# Shaping a minibinder for glutamyl-tRNA amidotransferase

How can a small protein grip a helical surface where greasy side chains lie among charged and polar ones? It has to cover leucines and isoleucines while accommodating nearby lysines, arginines and amides, which give up favourable contact with water when buried. That is the problem this site on a bacterial glutamyl-tRNA amidotransferase poses for a 93-residue minibinder.

Target sequence: MLKDELSKQIIESLKSGNSVRVSTLRLLASALHNEEIAKQSQLSNDDEVVIIKRQLKQREEAVEAYEKAGRIESAEKERAEGEILKEFLPEQIGESELSDIVNKTIEESGARSMSDFGKVMSVVMAKVKGQADGKLTSELVRAKLSAG

Starting binder: MEITEEAYEILVLIKKDAAKVFAEFDEDDPFDRRYRNPSDNAYVVAEEVGPVFGLDDKEKDIAYKFFYENSGSLSEEKAEEDAEQLISLLQSA

Computed backbone of the complex, before any changes:
Amino acid sequence: MLKDELSKQIIESLKSGNSVRVSTLRLLASALHNEEIAKQSQLSNDDEVVIIKRQLKQREEAVEAYEKAGRIESAEKERAEGEILKEFLPEQIGESELSDIVNKTIEESGARSMSDFGKVMSVVMAKVKGQADGKLTSELVRAKLSAG
Amino acid sequence: MEITEEAYEILVLIKKDAAKVFAEFDEDDPFDRRYRNPSDNAYVVAEEVGPVFGLDDKEKDIAYKFFYENSGSLSEEKAEEDAEQLISLLQSA
Repeated sequence: MLKDELSKQIIESLKSGNSVRVSTLRLLASALHNEEIAKQSQLSNDDEVVIIKRQLKQREEAVEAYEKAGRIESAEKERAEGEILKEFLPEQIGESELSDIVNKTIEESGARSMSDFGKVMSVVMAKVKGQADGKLTSELVRAKLSAG
Repeated sequence: MEITEEAYEILVLIKKDAAKVFAEFDEDDPFDRRYRNPSDNAYVVAEEVGPVFGLDDKEKDIAYKFFYENSGSLSEEKAEEDAEQLISLLQSA
């Protein structure tokens, strides 16, 4: 269970004095707990990946905001938290491999326009199984369907 | 239940880290997310002590209530008193 692993790693990080890791893992554990309450059942692995990606997106947005405000130390802390969160995601595929999957899916489905976006996205997301960023994937699908 | 030296040290570290994060928390910063929800923080801390003390779910609920009611910064000396108090509560359950 991810929550058991998080508790273990939080203890290890406390012992090593890694405060940023402790706070990052505690925030992830809290997010998982809140989602379990809302769902009223144990989270699936797919549920956990969605939550981790949401947490990562929050750090990416904070990095942009802090950099724009000139708060570089705060931005670096948020970036470090993002790297910690990535440890709990499945291994990610590269943009080139993702582009090839999108292209193949469009060809195989016969998709030609944005009216096919949802169908193509559904198939691509099933193929990548959480190993690709949903925003990047949707941008690639939009770009390729718009070009045709 | 028997408390090990390691269990006491871990509990002290938990409280010391929480005190540091609380002191650094900036409620006016929209991106500072730490300690905004004391009940969630108490839950996460109770889950941390579970493996340390071998707690079952009922005992974790006791720990949760203890941490919620005693939230805030702690000295290392007060953390030892809290550990003894928590153990007393768990032993009477």

All structures and binding changes described here come from computer prediction, and none is measured. Each variant is compared with the baseline, the best design up to that point.

## 1. D40→N

Does D40→N retain, exceed or fall short of the starting design's binding? It is predicted to exceed it. In the binder's third helix, aspartate and asparagine alike hydrogen-bond to target S30 and N34, while binder R33 gains a hydrogen bond to the backbone of target Q58. A neutral amide may suit these uncharged partners because it costs less to withdraw from water. N40 joins the baseline.

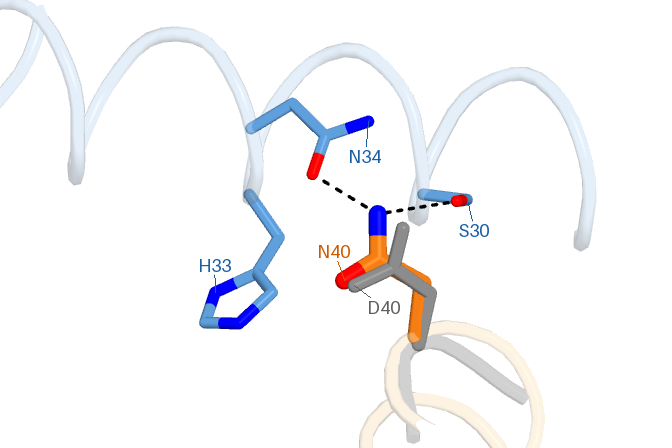
D40→N beside target S30, H33 and N34, with the old side chain gray, the new one orange and target residues blue. These views use one predicted model apiece and draw its polar contacts as dashes; only those that persist from model to model count as bonds in the text.

## 2. Y43→K

With Y43→K, is binding tightened or loosened? Loosened, by the look of the model. Lysine still lies against target H33, as this third-helix tyrosine does, but a flexible, charged chain is probably a poor substitute for a flat ring. Elsewhere, binder E48 stops packing against target R26, and binder R34 moves away from target K77. Y43 stays.

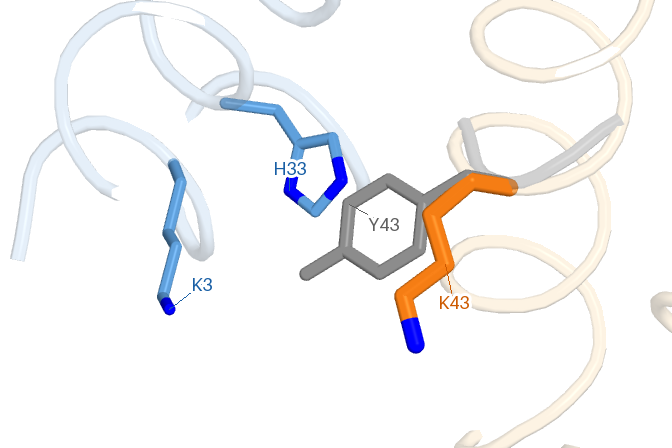
Y43→K with target K3 and H33.

## 3. Y43→Q

Should we expect Y43→Q to boost binding? No, expect a decline. Glutamine also reaches target H33, but binder N40 loses its hydrogen bond to target N34, and binder E48 its packing against target R26. Since a neutral replacement fares poorly too, the missing aromatic surface is a likelier explanation than lysine's charge alone. Tyrosine is kept.

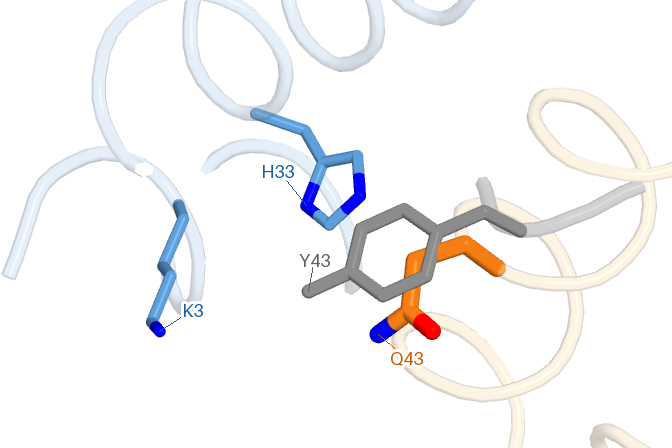
Y43→Q with target K3 and H33.

## 4. I10→L

In what direction, if any, would I10→L move binding? Downward, according to the prediction. Either side chain at this first-helix position rests on target I11 and K15. With leucine, however, binder I14 leaves target L14 and binder E48 no longer packs against target R26. Moving the branch point farther from the backbone may disturb the surrounding fit. The baseline keeps I10.

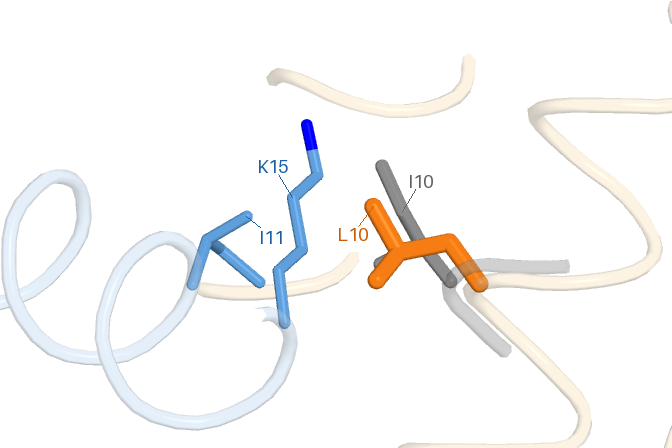
I10→L with target I11 and K15.

## 5. E47→K

Does E47→K favour or disfavour binding? In the model, it disfavours binding. The glutamate, in the third helix, only grazes target S7, whereas lysine puts a positive charge near target K3. Repulsion between the lysines is a plausible cause, and binder E48 also loses its packing against target R26. E47 remains.

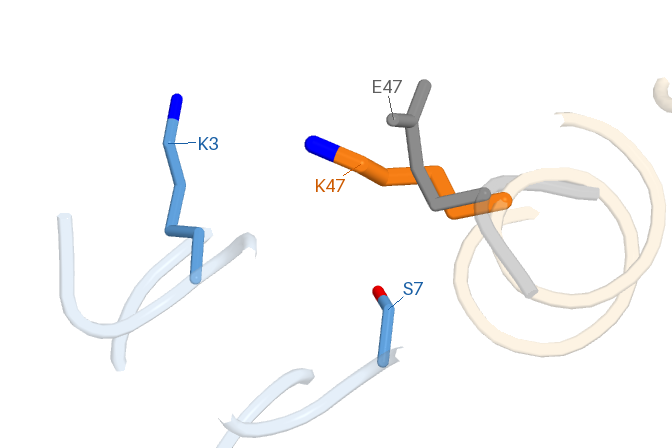
E47→K with target K3 and S7.

## 6. P51→Y

Will P51→Y let the binder engage the target more strongly? Yes, more strongly, as computed. Proline makes no lasting target contact from the third helix, while tyrosine lies across target S7, K8 and I11. Its ring can cover both the isoleucine and the hydrocarbon stem of the lysine, and removing proline may also steady the helix.

The gain comes even though binder I14 loses touch with target L14, binder D17 loses its hydrogen bond to target S19, and binder E48 stops packing against target R26. That last loss is therefore weak evidence for why earlier variants decline. Y51 is carried forward.

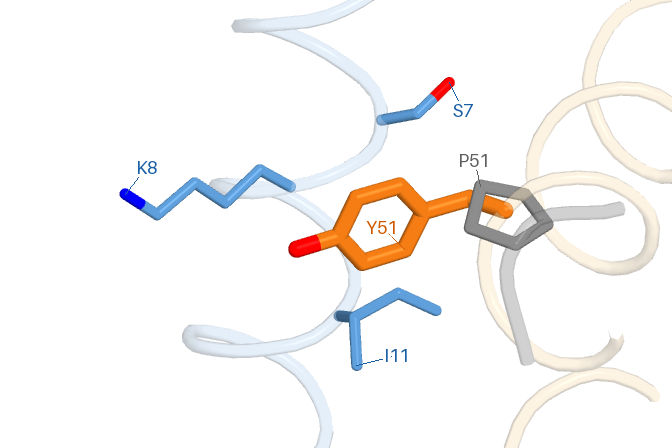
P51→Y with target S7, K8 and I11.

## 7. R33→F

How does the binding of R33→F compare with the baseline's? It is predicted to be about the same. This second-helix arginine packs against target L27 and R59 and forms a salt bridge with target E78, while phenylalanine merely brushes target L27 and Q58. Shedding the positive charge near R59 may offset the lost attraction. R33 stays.

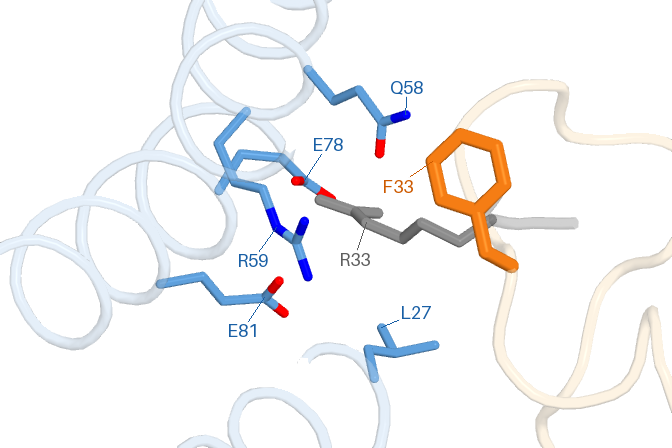
R33→F with target L27, Q58, R59, E78 and E81.

## 8. E48→V

Does E48→V tighten or loosen binding? It loosens it greatly, the model suggests. From the third helix, glutamate packs against target I10 and I11 and forms a salt bridge with target R26. Valine keeps the isoleucine contacts and adds target S7, but cannot pair with the arginine. Binder I14 also comes away from target I11. Extra hydrophobic character apparently cannot replace the charge pair, so E48 is retained.

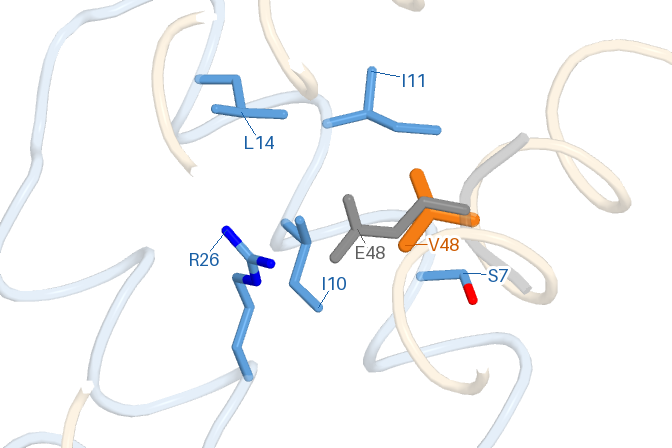
E48→V with target S7, I10, I11, L14 and R26.

## 9. E76→A

Is a boost in binding likely from E76→A? No, expect essentially no change. The position lies in a binder loop, and neither glutamate nor alanine makes sustained contact with the target. Removing this charge seems to matter little at the interface, and the baseline stands.

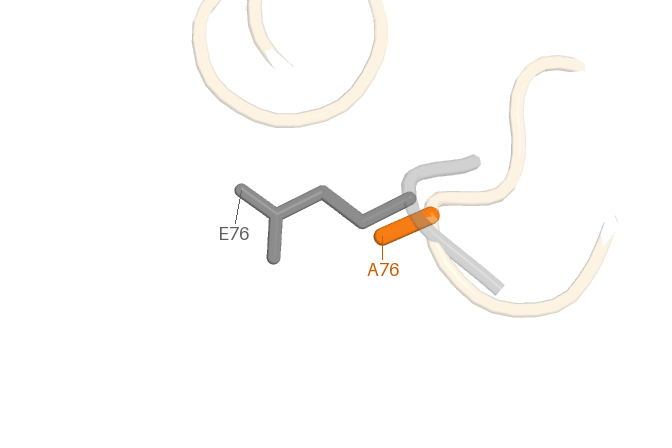
E76→A, with no target residue near enough to draw.

## 10. I10→V

Which way, if at all, would I10→V move binding? Its predicted strength stays roughly put. The shorter valine still touches target I11 but no longer reaches target K15, suggesting that this packing is dispensable. Valine and isoleucine both branch right next to the backbone, which may explain why valine is tolerated here and leucine less so. I10 is kept.

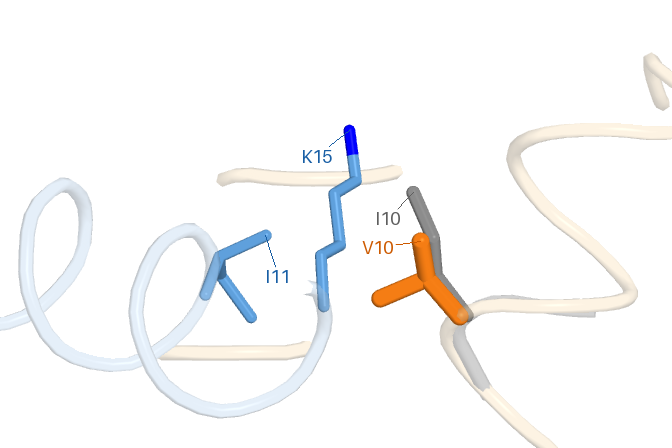
I10→V with target I11 and K15.

## 11. V45→L

Is V45→L favourable or unfavourable for binding? It is predicted to be favourable. Both residues only skim target R26 from the third helix, so direct contact does not explain the gain. Elsewhere, binder I14 returns to target L14 and binder D17 regains its hydrogen bond to target S19. The larger leucine may adjust how the binder's helices sit together, repositioning the first one. L45 enters the baseline.

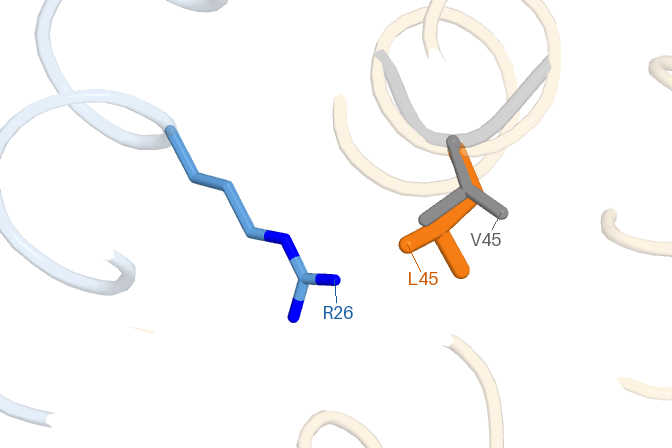
V45→L with target R26.

## 12. E6→Q

Will the binder hold the target more strongly with E6→Q? No, about as strongly, in the prediction. The first-helix glutamate forms a salt bridge with target K15, whereas glutamine finds no regular partner. Charge pairs that remain surrounded by water often contribute little, which may be the case here. E6 remains.

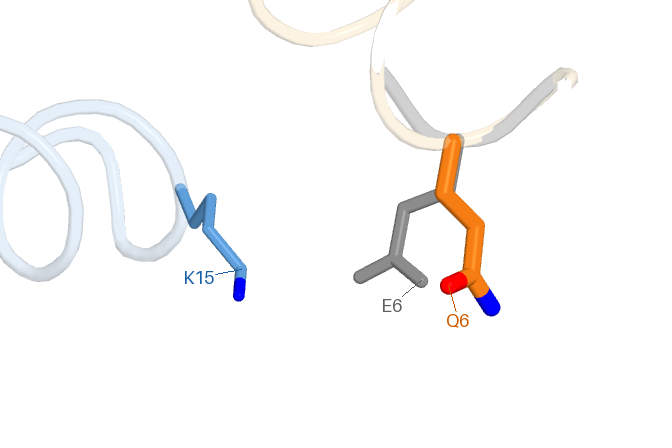
E6→Q with target K15.

## 13. R34→A

Does R34→A match, exceed or fall short of the baseline's binding? The model has it exceeding the baseline. This second-helix arginine sits near the like charge of target K77. With alanine, the binder shifts on the target, and position 34 makes a backbone hydrogen bond to target N34.

Binder F31 now packs against target L27, while binder Y35 gains a backbone hydrogen bond to target S30 and rests on target A31. In exchange, binder D29 loses its packing and hydrogen bond with target Y66, and binder D17 its bond to target S19. Removing a long, repelled side chain probably lets the second helix settle into a better position. A34 is carried forward.

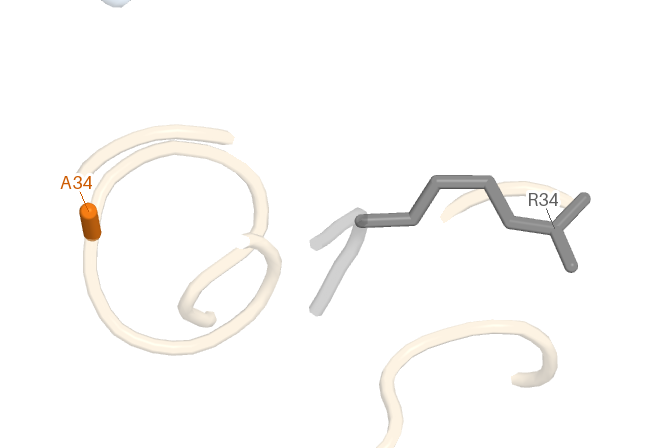
R34→A, with the old binder overlaid on the new pose and no target residue near enough to draw.

## 14. A34→V

With A34→V, does binding become tighter or looser? Seemingly neither, going by the model. Valine preserves the backbone hydrogen bond to target N34. Both small, neutral residues serve, which fits the idea that the earlier gain comes from removing arginine's charge or bulk. A34 stays.

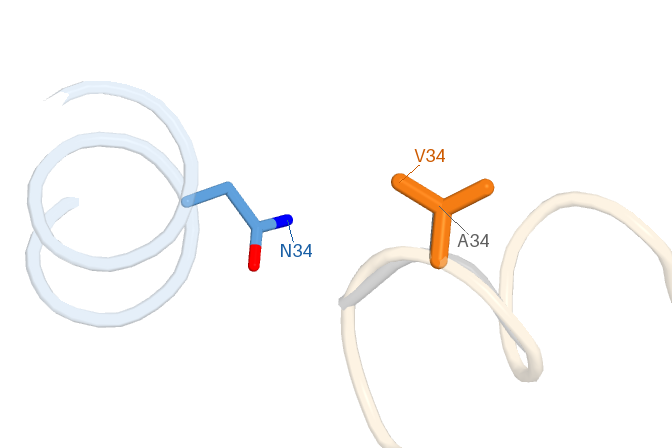
A34→V with target N34.

## 15. N40→H

Should N40→H be expected to strengthen binding? No, a decline is predicted. Histidine leans on target S30 but gives up asparagine's hydrogen bonds to target S30 and N34. Binder A34 also loses its backbone bond to target N34. The ring is probably too bulky for a polar pocket that accepts the compact aspartate and prefers asparagine. N40 is retained.

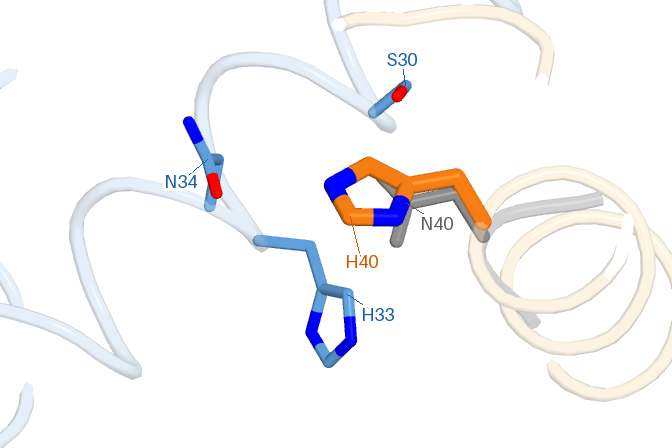
N40→H with target S30, H33 and N34.

## 16. D61→N

In which direction would D61→N shift binding? In neither, to judge from the computation. This fourth-helix position has no persistent target contact as either acid or amide. The same substitution helps at position 40, where it faces hydrogen-bonding partners, so its value appears to depend on location. The baseline keeps D61.

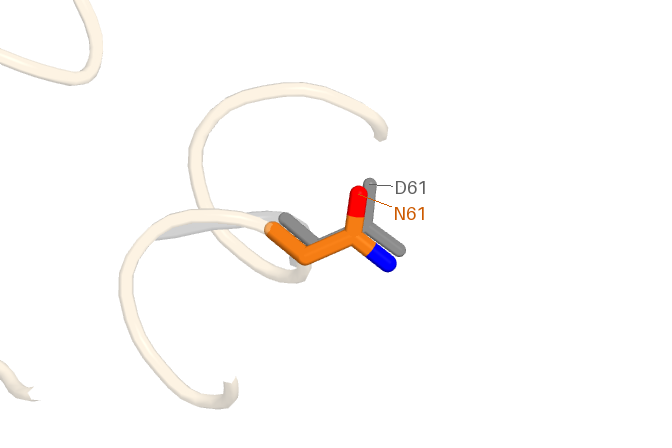
D61→N, with no target residue near enough to draw.

## 17. D17→T

Does D17→T help or hinder binding? It is predicted to do neither. Threonine preserves this first-helix position's packing against target L14 and replaces the salt bridge to target R26 with a hydrogen bond. Binder E48 loses its packing against target I11. A neutral partner for R26 may suffice here because E48 still supplies a negative charge. D17 remains.

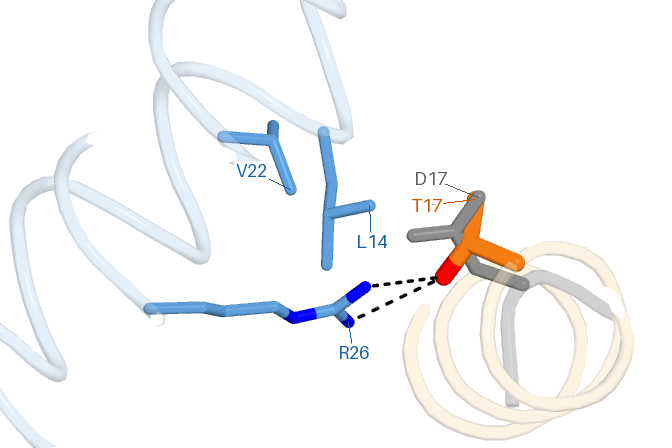
D17→T with target L14, V22 and R26.

## The resulting design

The best design overall is variant 13, which carries D40→N + P51→Y + V45→L + R34→A. Its predicted binding is far better than the starting design's, and its interface is modelled with confidence.

Final binder: MEITEEAYEILVLIKKDAAKVFAEFDEDDPFDRAYRNPSNNAYVLAEEVGYVFGLDDKEKDIAYKFFYENSGSLSEEKAEEDAEQLISLLQSA

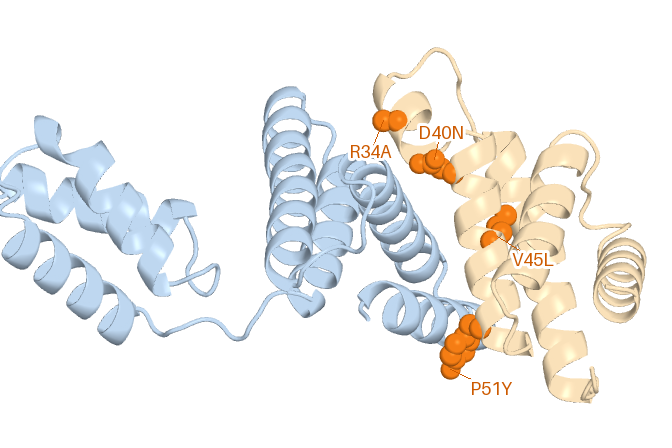
The final complex, with the target pale blue, the binder pale orange and side chains that differ from the start as orange spheres.

## What does this target want from a binder?

The predictions favour an interface carried largely by the binder's third helix. It needs a compact amide at 40 for target S30 and N34, an aromatic ring at 43 against target H33, glutamate at 48 to pair with target R26, and tyrosine at 51 across target S7, K8 and I11. Leucine is preferred to valine at 45, probably for indirect reasons. Binder V44 and V52 add hydrophobic packing, though neither is varied here.

In the first helix, the predictions favour isoleucine or valine at 10 against target I11, and accept aspartate or threonine at 17 beside target R26. In the second, a small neutral residue at 34 goes with a pose that brings binder F31 and R36 onto target L27, and binder Y35 onto target S30, A31 and Q55.

They disfavour long, positively charged side chains at 34 and 47 near target lysines, histidine at 40, flexible polar replacements at 43, leucine at 10 and, above all, trading the acid at 48 for valine. Salt bridges are not equally valuable in these models: those from binder positions 6, 17 and 33 can each be given up with little predicted effect.